A tryptophan sits directly beside an arginine in one helix of phosphoserine phosphatase 1 from Actinomycetota, pairing a broad aromatic surface with a positive charge. This mostly helical site was the target for a 63-residue minibinder. All structures and binding changes described here were predicted by computation, not observed in experiments.

Target sequence: MNAVTRLTLVTHAITDAVQAARFPADEPLNALGRRAADRAAGLPCATHPDLIRLAPELRATETAAALRLPGEIDPALADLHHGRWAGTSMDTVPAEDLTAWLTDPEFRGHGGESLTDLLDRVRAWLDRTVEEPGRIVAVTHPAIARACVLIALDSPARSFWRLDIPPLSVTTLHHRGTGWTVRGTAREL

Starting binder: DDDDDDDERREILRSIVRSYLDLIAEAKERGDEEAAKAVFEALEAFMEEMGVTAKEYYLIIFR

The predicted pose of the binder on its target:
């Protein structure tokens, strides 16, 4: 098999939730995030994309619009589901629960997705994406970029928390028939 | 120069907190719930002594 898939993951620009250390709840980009995305619009994220996919959340679709990346919504690119924590500040979560979240990949105490749920969803997405050779751009979330890197490296789920993927950054992976390779992580635009 | 102290503080705290989290995860993986609880209590006491807020804890892990 000679087909190559080149995947470029672009994370959404900054929101008020990111700045305030709140769990996201489908808020739009804030003024800072919008200005940063507008400034980045002249920079190439990927050369001649054959396919552009967007996470369904407003912060992703607004980022894509600002970067002039018209694409179709792909639900598999949605952020990690935080359940009842969505929209709340981190300081409202008891330290025991937050620590469990950080130390147990099966944690679902918030009523949302565990890390293993996320990894399963993203693995399925990557498997489908390999069927689409060419240059693919996905505008999505740090959680998705982290998951893709972990899967490419066959890393334990807990290593999720050791990847620092900021807003408005680019992570690139290539698949050349035998597996995914990580070409770059977290290059800020 | 005083602004650099906050960055230095965060890096030192990040290293220490991650060490506690690793020990908790390792204890859970081996099924040692008593050890996991003891290490978590030590982490909690450390964060209290250092004035680590829930917001700062988040920043240490993710930023």
């Amino acid at each position: 098999m000679n087909a190559v898939t080149r995947l470029t993951l672009v994370t959404h620009a900054i929101t008020d939730a990111v700045q305030a250390a709140r769990f996201p709840a489908d808020e739009p980009l804030n003024a800072l995030g919008r200005r940063a995305a507008d400034r980045a619009a002249g920079l190439p994220c990927a050369t001649h994309p054959d396919l552009i996919r967007l996470a369904p959340e407003l912060r992703a679709t607004e980022t894509a619009a600002a970067l002039r990346l018209p694409g179709e919504i792909d639900p598999a690119l949605a952020d990690l589901h935080h359940g009842r924590w969505a929209g709340t500040s981190m300081d409202t979560v008891p330290a025991e629960d937050l620590t469990a979240w950080l130390t147990d990949p099966e944690f679902r105490g918030h009523g949302g997705e565990s890390l293993t749920d996320l990894l399963d969803r993203v693995r399925a997405w990557l498997d489908r994406t390999v069927e689409e050779p060419g240059r693919i751009v996905a505008v999505t979330h740090p959680a998705i970029a982290r998951a893709c890197v972990l899967i490419a490296l066959d890393s334990p789920a807990r290593s999720f928390w050791r990847l620092d993927i900021p807003p408005l950054s680019v992570t690139t992976l290539h698949h050349r028939g035998t597996g995914w390779t990580v070409r770059g992580t977290a290059r800020e635009l | 120069d005083d602004d650099d102290d906050d960055d230095e503080r965060r890096e030192i705290l990040r290293s220490i907190v991650r060490s506690y989290l690793d020990l908790i995860a390792e204890a859970k993986e081996r099924g040692d719930e008593e050890a996991a609880k003891a290490v978590f209590e030590a982490l909690e006491a450390f964060m209290e002594e250092m004035g680590v807020t829930a917001k700062e804890y988040y920043l240490i892990i993710f930023r």

The binder's first helix lay against the target's Thr103, Arg158 and Arg162, its second against Ala95, Glu96 and Thr99, and its third against a largely hydrophobic patch including Met90, Trp101 and Trp161. Each round mutated the baseline, the best design up to that point.

## Round 1: Positions 40 and 44

Phe40His with Glu44Met was probably a neutral change, by the prediction, and was not kept. In the second helix, histidine retained phenylalanine's contacts with the target's Glu96 and Thr99 but lost Ala95. Methionine, replacing a glutamate with no steady partner, lay against that same patch and may have compensated.

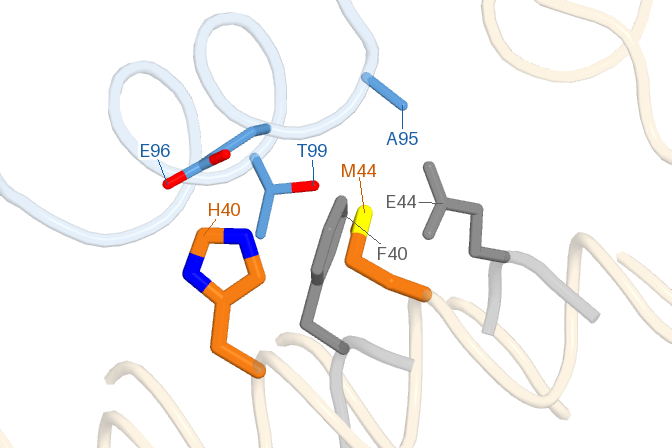
Phe40His and Glu44Met, with old side chains in gray and new in orange, beside the target's Ala95, Glu96 and Thr99 in blue. Each close-up shows one of several predicted models, with close polar atoms joined by dashes; the text counts only contacts that most of the models share.

## Round 2: Positions 18 and 43

Once Arg18Glu and Leu43Glu were introduced, the predicted interaction weakened, so the baseline stood. Glutamate removed the first helix's close approach of like charges at the target's Arg162, but formed no salt bridge. Binder position 43 only grazed the target's Thr99 either way. Trading its leucine for a charge may have disturbed the binder's own packing.

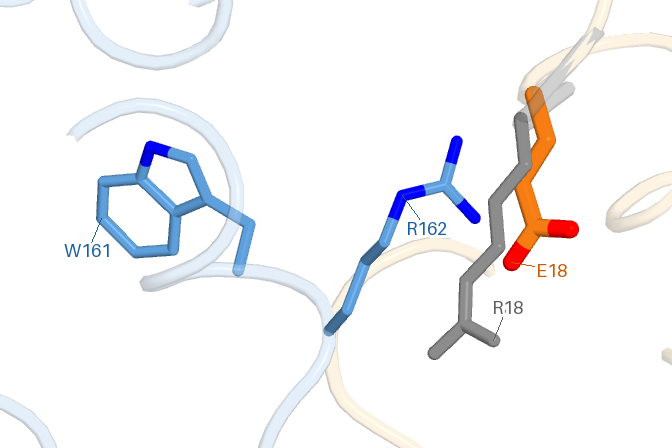
Arg18Glu with the target's Trp161 and Arg162.

## Round 3: Positions 28, 36 and 40

With Lys28Val, Ala36Arg and Phe40Tyr, predicted binding improved on the baseline, and all three were carried forward. Binder position 28 exchanged a hydrogen bond to the target's Thr103 for packing against Asp104. In the second helix, Arg36 just reached the target's oppositely charged Glu96, while Tyr40 kept its ring against Glu96 and Thr99 and hydrogen-bonded to the Glu96 backbone. Any of these could have contributed.

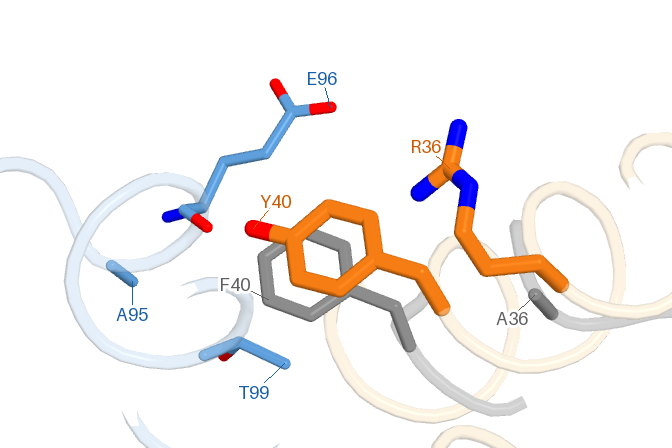
Phe40Tyr and Ala36Arg with the target's Ala95, Glu96 and Thr99.

## Round 4: Positions 40 and 54

Tyr40Phe with Ala54Ser was computed to be neutral for binding, and was set aside. Removing the tyrosine hydroxyl erased the hydrogen bond to the target's Glu96 but preserved the ring's packing. In the third helix, serine met the target's Asp91 more lightly than alanine had. Unless the mutations offset each other, that hydrogen bond mattered little.

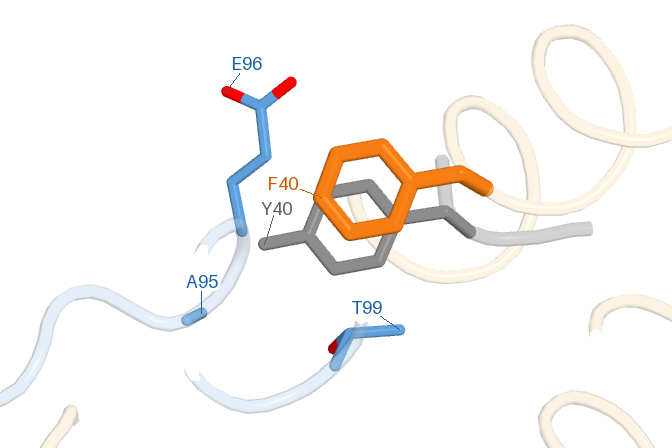
Tyr40Phe with the target's Ala95, Glu96 and Thr99.

## Round 5: Positions 57 and 62

Tyr57Met and Phe62Val: a better predicted binder, and the new baseline. Both removed rings from the third helix. Met57 stayed on the target's Leu98 but gave up Ala95 and a hydrogen bond to Thr99, while Val62 kept the target's Trp161 and left Trp101 and Leu102.

Elsewhere, the binder's Thr53 gained a hydrogen bond to the target's Asp91, and its Lys55 reached the target's Ala21. Slimmer side chains may have let the helix settle differently.

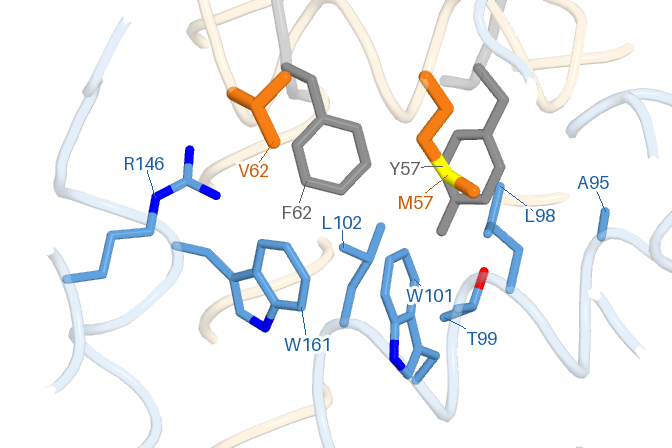
Tyr57Met and Phe62Val with target residues including Leu98, Trp101 and Trp161.

## Round 6: Positions 53 and 57

Thr53Ser with Met57Glu probably made a worse binder, according to the calculation, and was dropped. Serine, in the loop before the third helix, lost the hydrogen bond to the target's Asp91. Glutamate lost methionine's contact with the target's Leu98, plausibly because a carboxylate is a poor partner for a hydrocarbon surface.

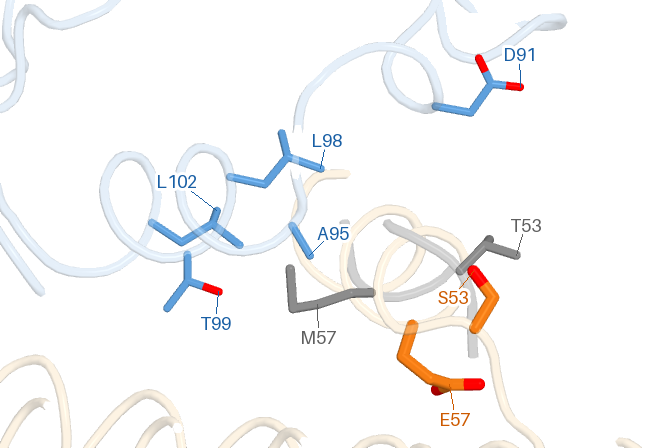
Met57Glu and Thr53Ser with target residues including Asp91 and Leu98.

## Round 7: Positions 61 and 62

After Ile61Val and Val62Ile went in, the modelled interaction remained about the same, and the baseline stayed. Where Ile61 had only brushed the target's Trp161, valine rested against both it and Leu102. Binder position 62 held Trp161 with either side chain. This patch apparently tolerated an exchange of similar branched hydrophobics.

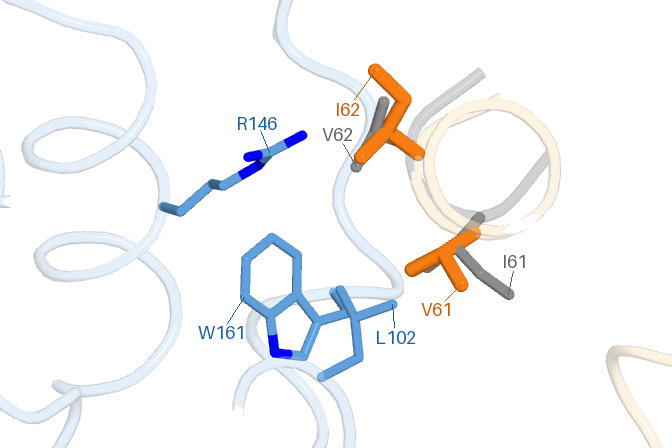
Val62Ile and Ile61Val with the target's Leu102, Arg146 and Trp161.

## Round 8: Positions 12, 18 and 26

With Ile12Arg, Arg18His and Glu26Asp, predicted binding deteriorated sharply relative to the baseline, and none was kept. Yet along the first helix, His18 nestled against the target's Trp161 and Arg162 and hydrogen-bonded to the Trp161 backbone, while Asp26 gained a salt bridge to the target's Arg158. Position 12 remained without a steady partner.

Farther away, the binder's Thr53 and Lys55 lost hydrogen bonds to the target's Asp91. Local gains may have come at the expense of the overall fit.

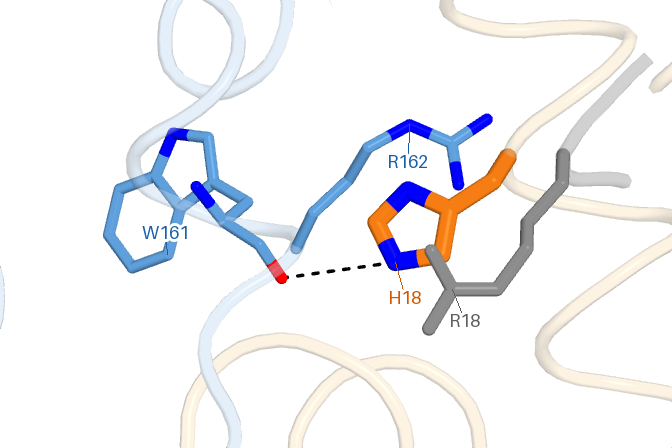
Arg18His with the target's Trp161 and Arg162.

## Round 9: Positions 17 and 25

Val17Ile with Ala25Ser was favorable for predicted binding, and both joined the baseline. In the first helix, position 17 had no steady target contact before or after. Ser25 merely skimmed the target's Thr103 and Arg158, whereas alanine had packed against Thr103. The binder's Met57 also left the target's Leu98. These contacts did not explain the gain.

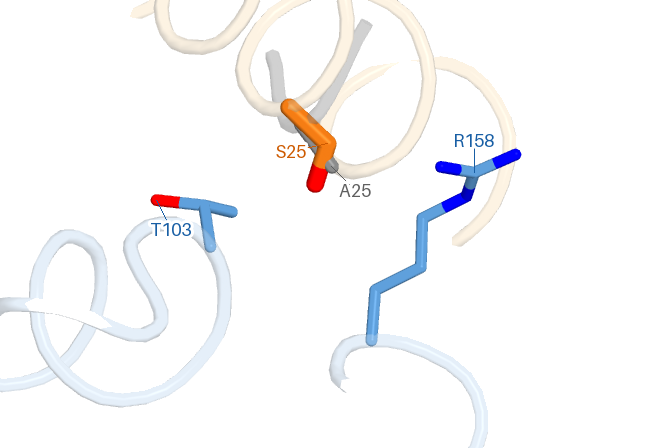
Ala25Ser with the target's Thr103 and Arg158.

## Round 10: Positions 21, 26 and 48

Leu21Arg, Glu26Ser and Glu48Lys: essentially no change in predicted binding, and none in the baseline. Position 21 traded packing against the target's Thr103 for a positive charge near Arg162, while the other two stayed out of steady contact. New third-helix packing against the target's Leu98, Thr99 and Leu102 may have balanced the cost.

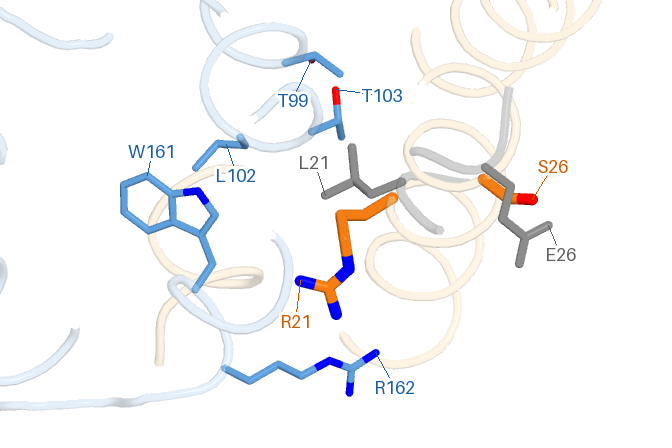
Leu21Arg and Glu26Ser with target residues including Thr103 and Arg162.

## Round 11: Positions 21 and 44

Leu21Arg with Glu44Met was probably a worse binder, as modelled, and was discarded. Arginine again left the target's Thr103 and approached Arg162, while Met44 picked up the target's Ala95. Each mutation had appeared in a neutral round, and the contacts did not reveal why this pairing fared worse.

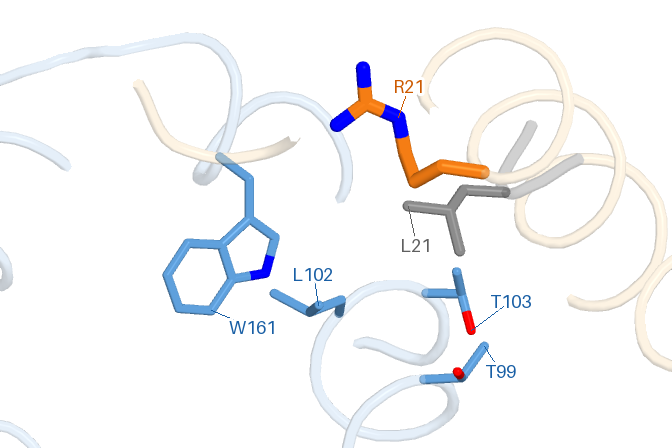
Leu21Arg with the target's Thr99, Leu102, Thr103 and Trp161.

## Round 12: Positions 26 and 63

Once Glu26Ser and Arg63Leu were introduced, the computed interaction weakened, and neither was retained. Position 26 still had no steady partner. The binder's terminal residue shifted from a glancing contact with the target's Asp164 to one with its Val18, and the binder's Lys55 lost its salt bridge to the target's Asp91. Weaker charge pairing was one possible cause.

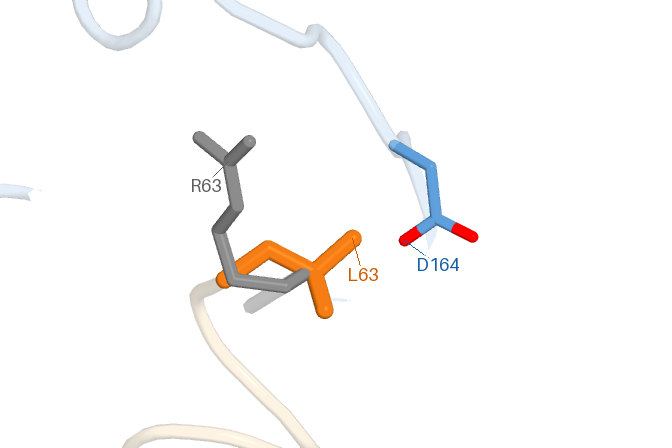
Arg63Leu with the target's Asp164, the old binder laid onto the new pose.

## Round 13: Positions 21, 26 and 63

With Leu21Arg, Glu26Ser and Arg63Leu, predicted binding fell far below the baseline, which stayed in place. The binder could not be positioned reliably, so its new contacts were unknown. Only Leu21Arg distinguished this design from the previous one, suggesting that replacing the leucine that faced the target's Thr103 was costly in this background.

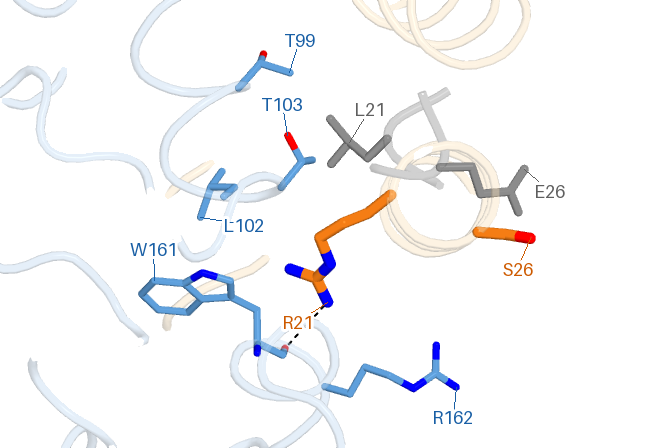
Leu21Arg and Glu26Ser with target residues including Thr103, Trp161 and Arg162.

## Round 14: Positions 21, 58 and 63

Leu21Gln, Tyr58Ala and Arg63Lys together were strongly unfavorable for predicted binding, and were dropped. In the baseline, Leu21 had covered the target's Thr103, Tyr58 its Met90 and Trp101, and Arg63 had just reached its Asp164. No trustworthy arrangement emerged for the mutant, so lost hydrophobic packing was only a plausible explanation.

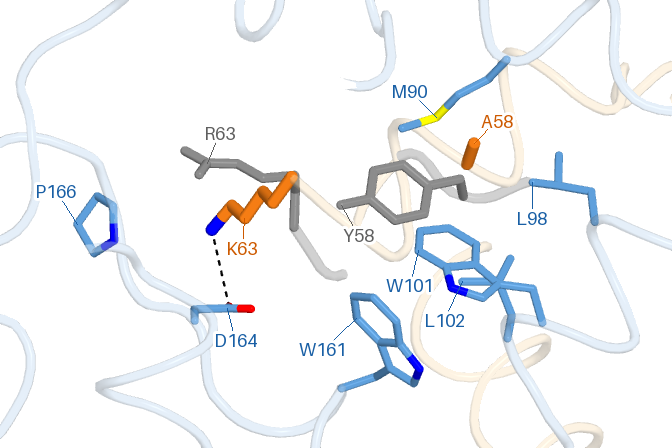
Tyr58Ala and Arg63Lys with target residues including Met90, Trp101 and Asp164.

## Round 15: Positions 18 and 63

Arg18His and Arg63Leu: a far worse predicted binder, which was not kept. Arg18 had rested against the target's Arg162 despite their like charges, and histidine contacted both that residue and Trp161. Leu63 left the target's Asp164 to graze Val18 and Ala21. As in round 8, the binder lost contacts at the target's Asp91, this time including the salt bridge from Lys55.

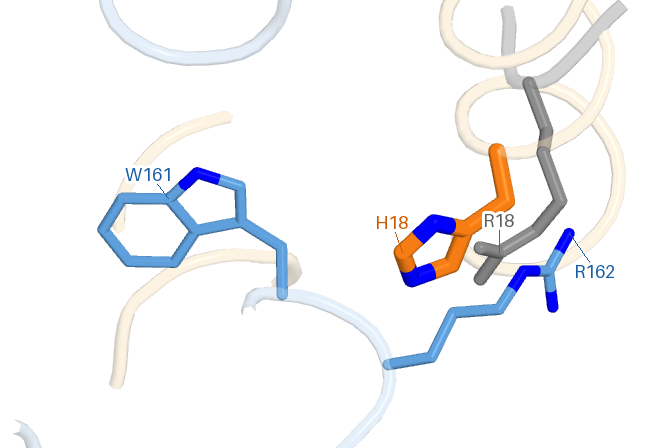
Arg18His beside the target's Trp161 and Arg162.

## Round 16: Positions 18 and 21

Arg18His with Leu21Arg probably made a far worse binder, by the prediction, and the baseline held. Both replaced first-helix side chains that had packed against the target, at Arg162 and Thr103 respectively. That may have unseated the helix, but the modelled placement was too uncertain to tell.

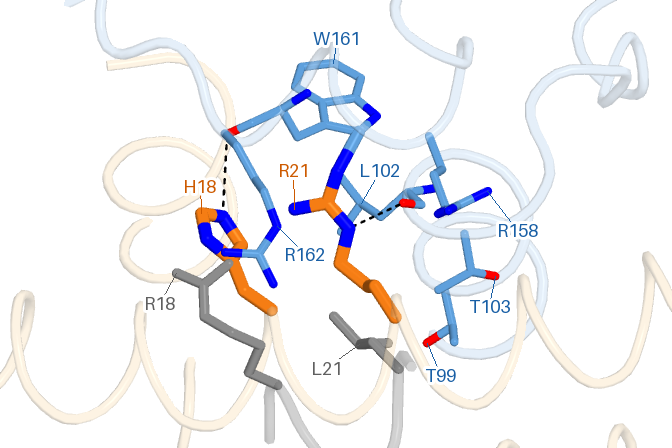
Leu21Arg and Arg18His with target residues including Thr103, Trp161 and Arg162.

## What the predictions favored

The best design came from round 9 and was predicted to bind far better than the start, with a confidently modelled interface. It carried Val17Ile, Ala25Ser, Lys28Val, Ala36Arg, Phe40Tyr, Tyr57Met and Phe62Val.

Final binder: DDDDDDDERREILRSIIRSYLDLISEAVERGDEEARKAVYEALEAFMEEMGVTAKEMYLIIVR

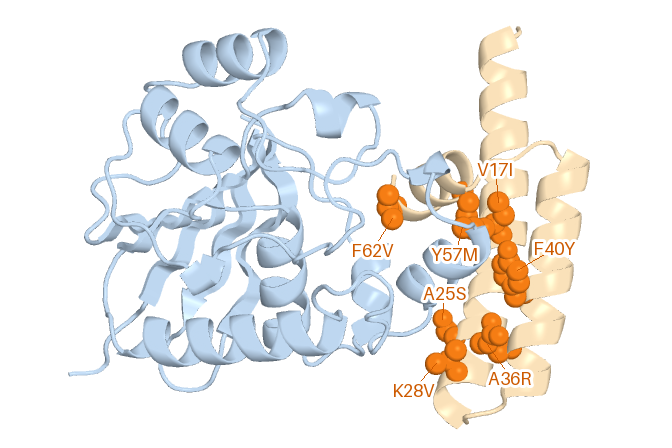
The final complex, with the target in pale blue, the binder in pale orange and side chains that differ from the start as orange spheres.

The predictions favored hydrophobic packing from all three helices. In the first, Leu21 and Ile24 covered the target's Thr103, and Val28 met its Asp104. The second offered an aromatic ring at position 40 to the target's Glu96 and Thr99. The third set a large ring, Tyr58, against the target's Met90 and Trp101, and a branched valine or isoleucine at position 62 against its Trp161.

Complementary charges surrounded this packing: the binder's Asp22, Glu29, Arg36 and Lys55 paired with the target's Arg162, Arg158, Glu96 and Asp91, respectively. Several designs with weaker predicted binding lost contacts at Asp91.

Although mutations always came in groups, the predictions favored keeping the binder's Arg18 and Arg63, since every design that replaced either fared worse. They also argued against glutamate at binder position 43 or 57, alanine at 58 and, in most combinations, a polar or charged side chain at 21.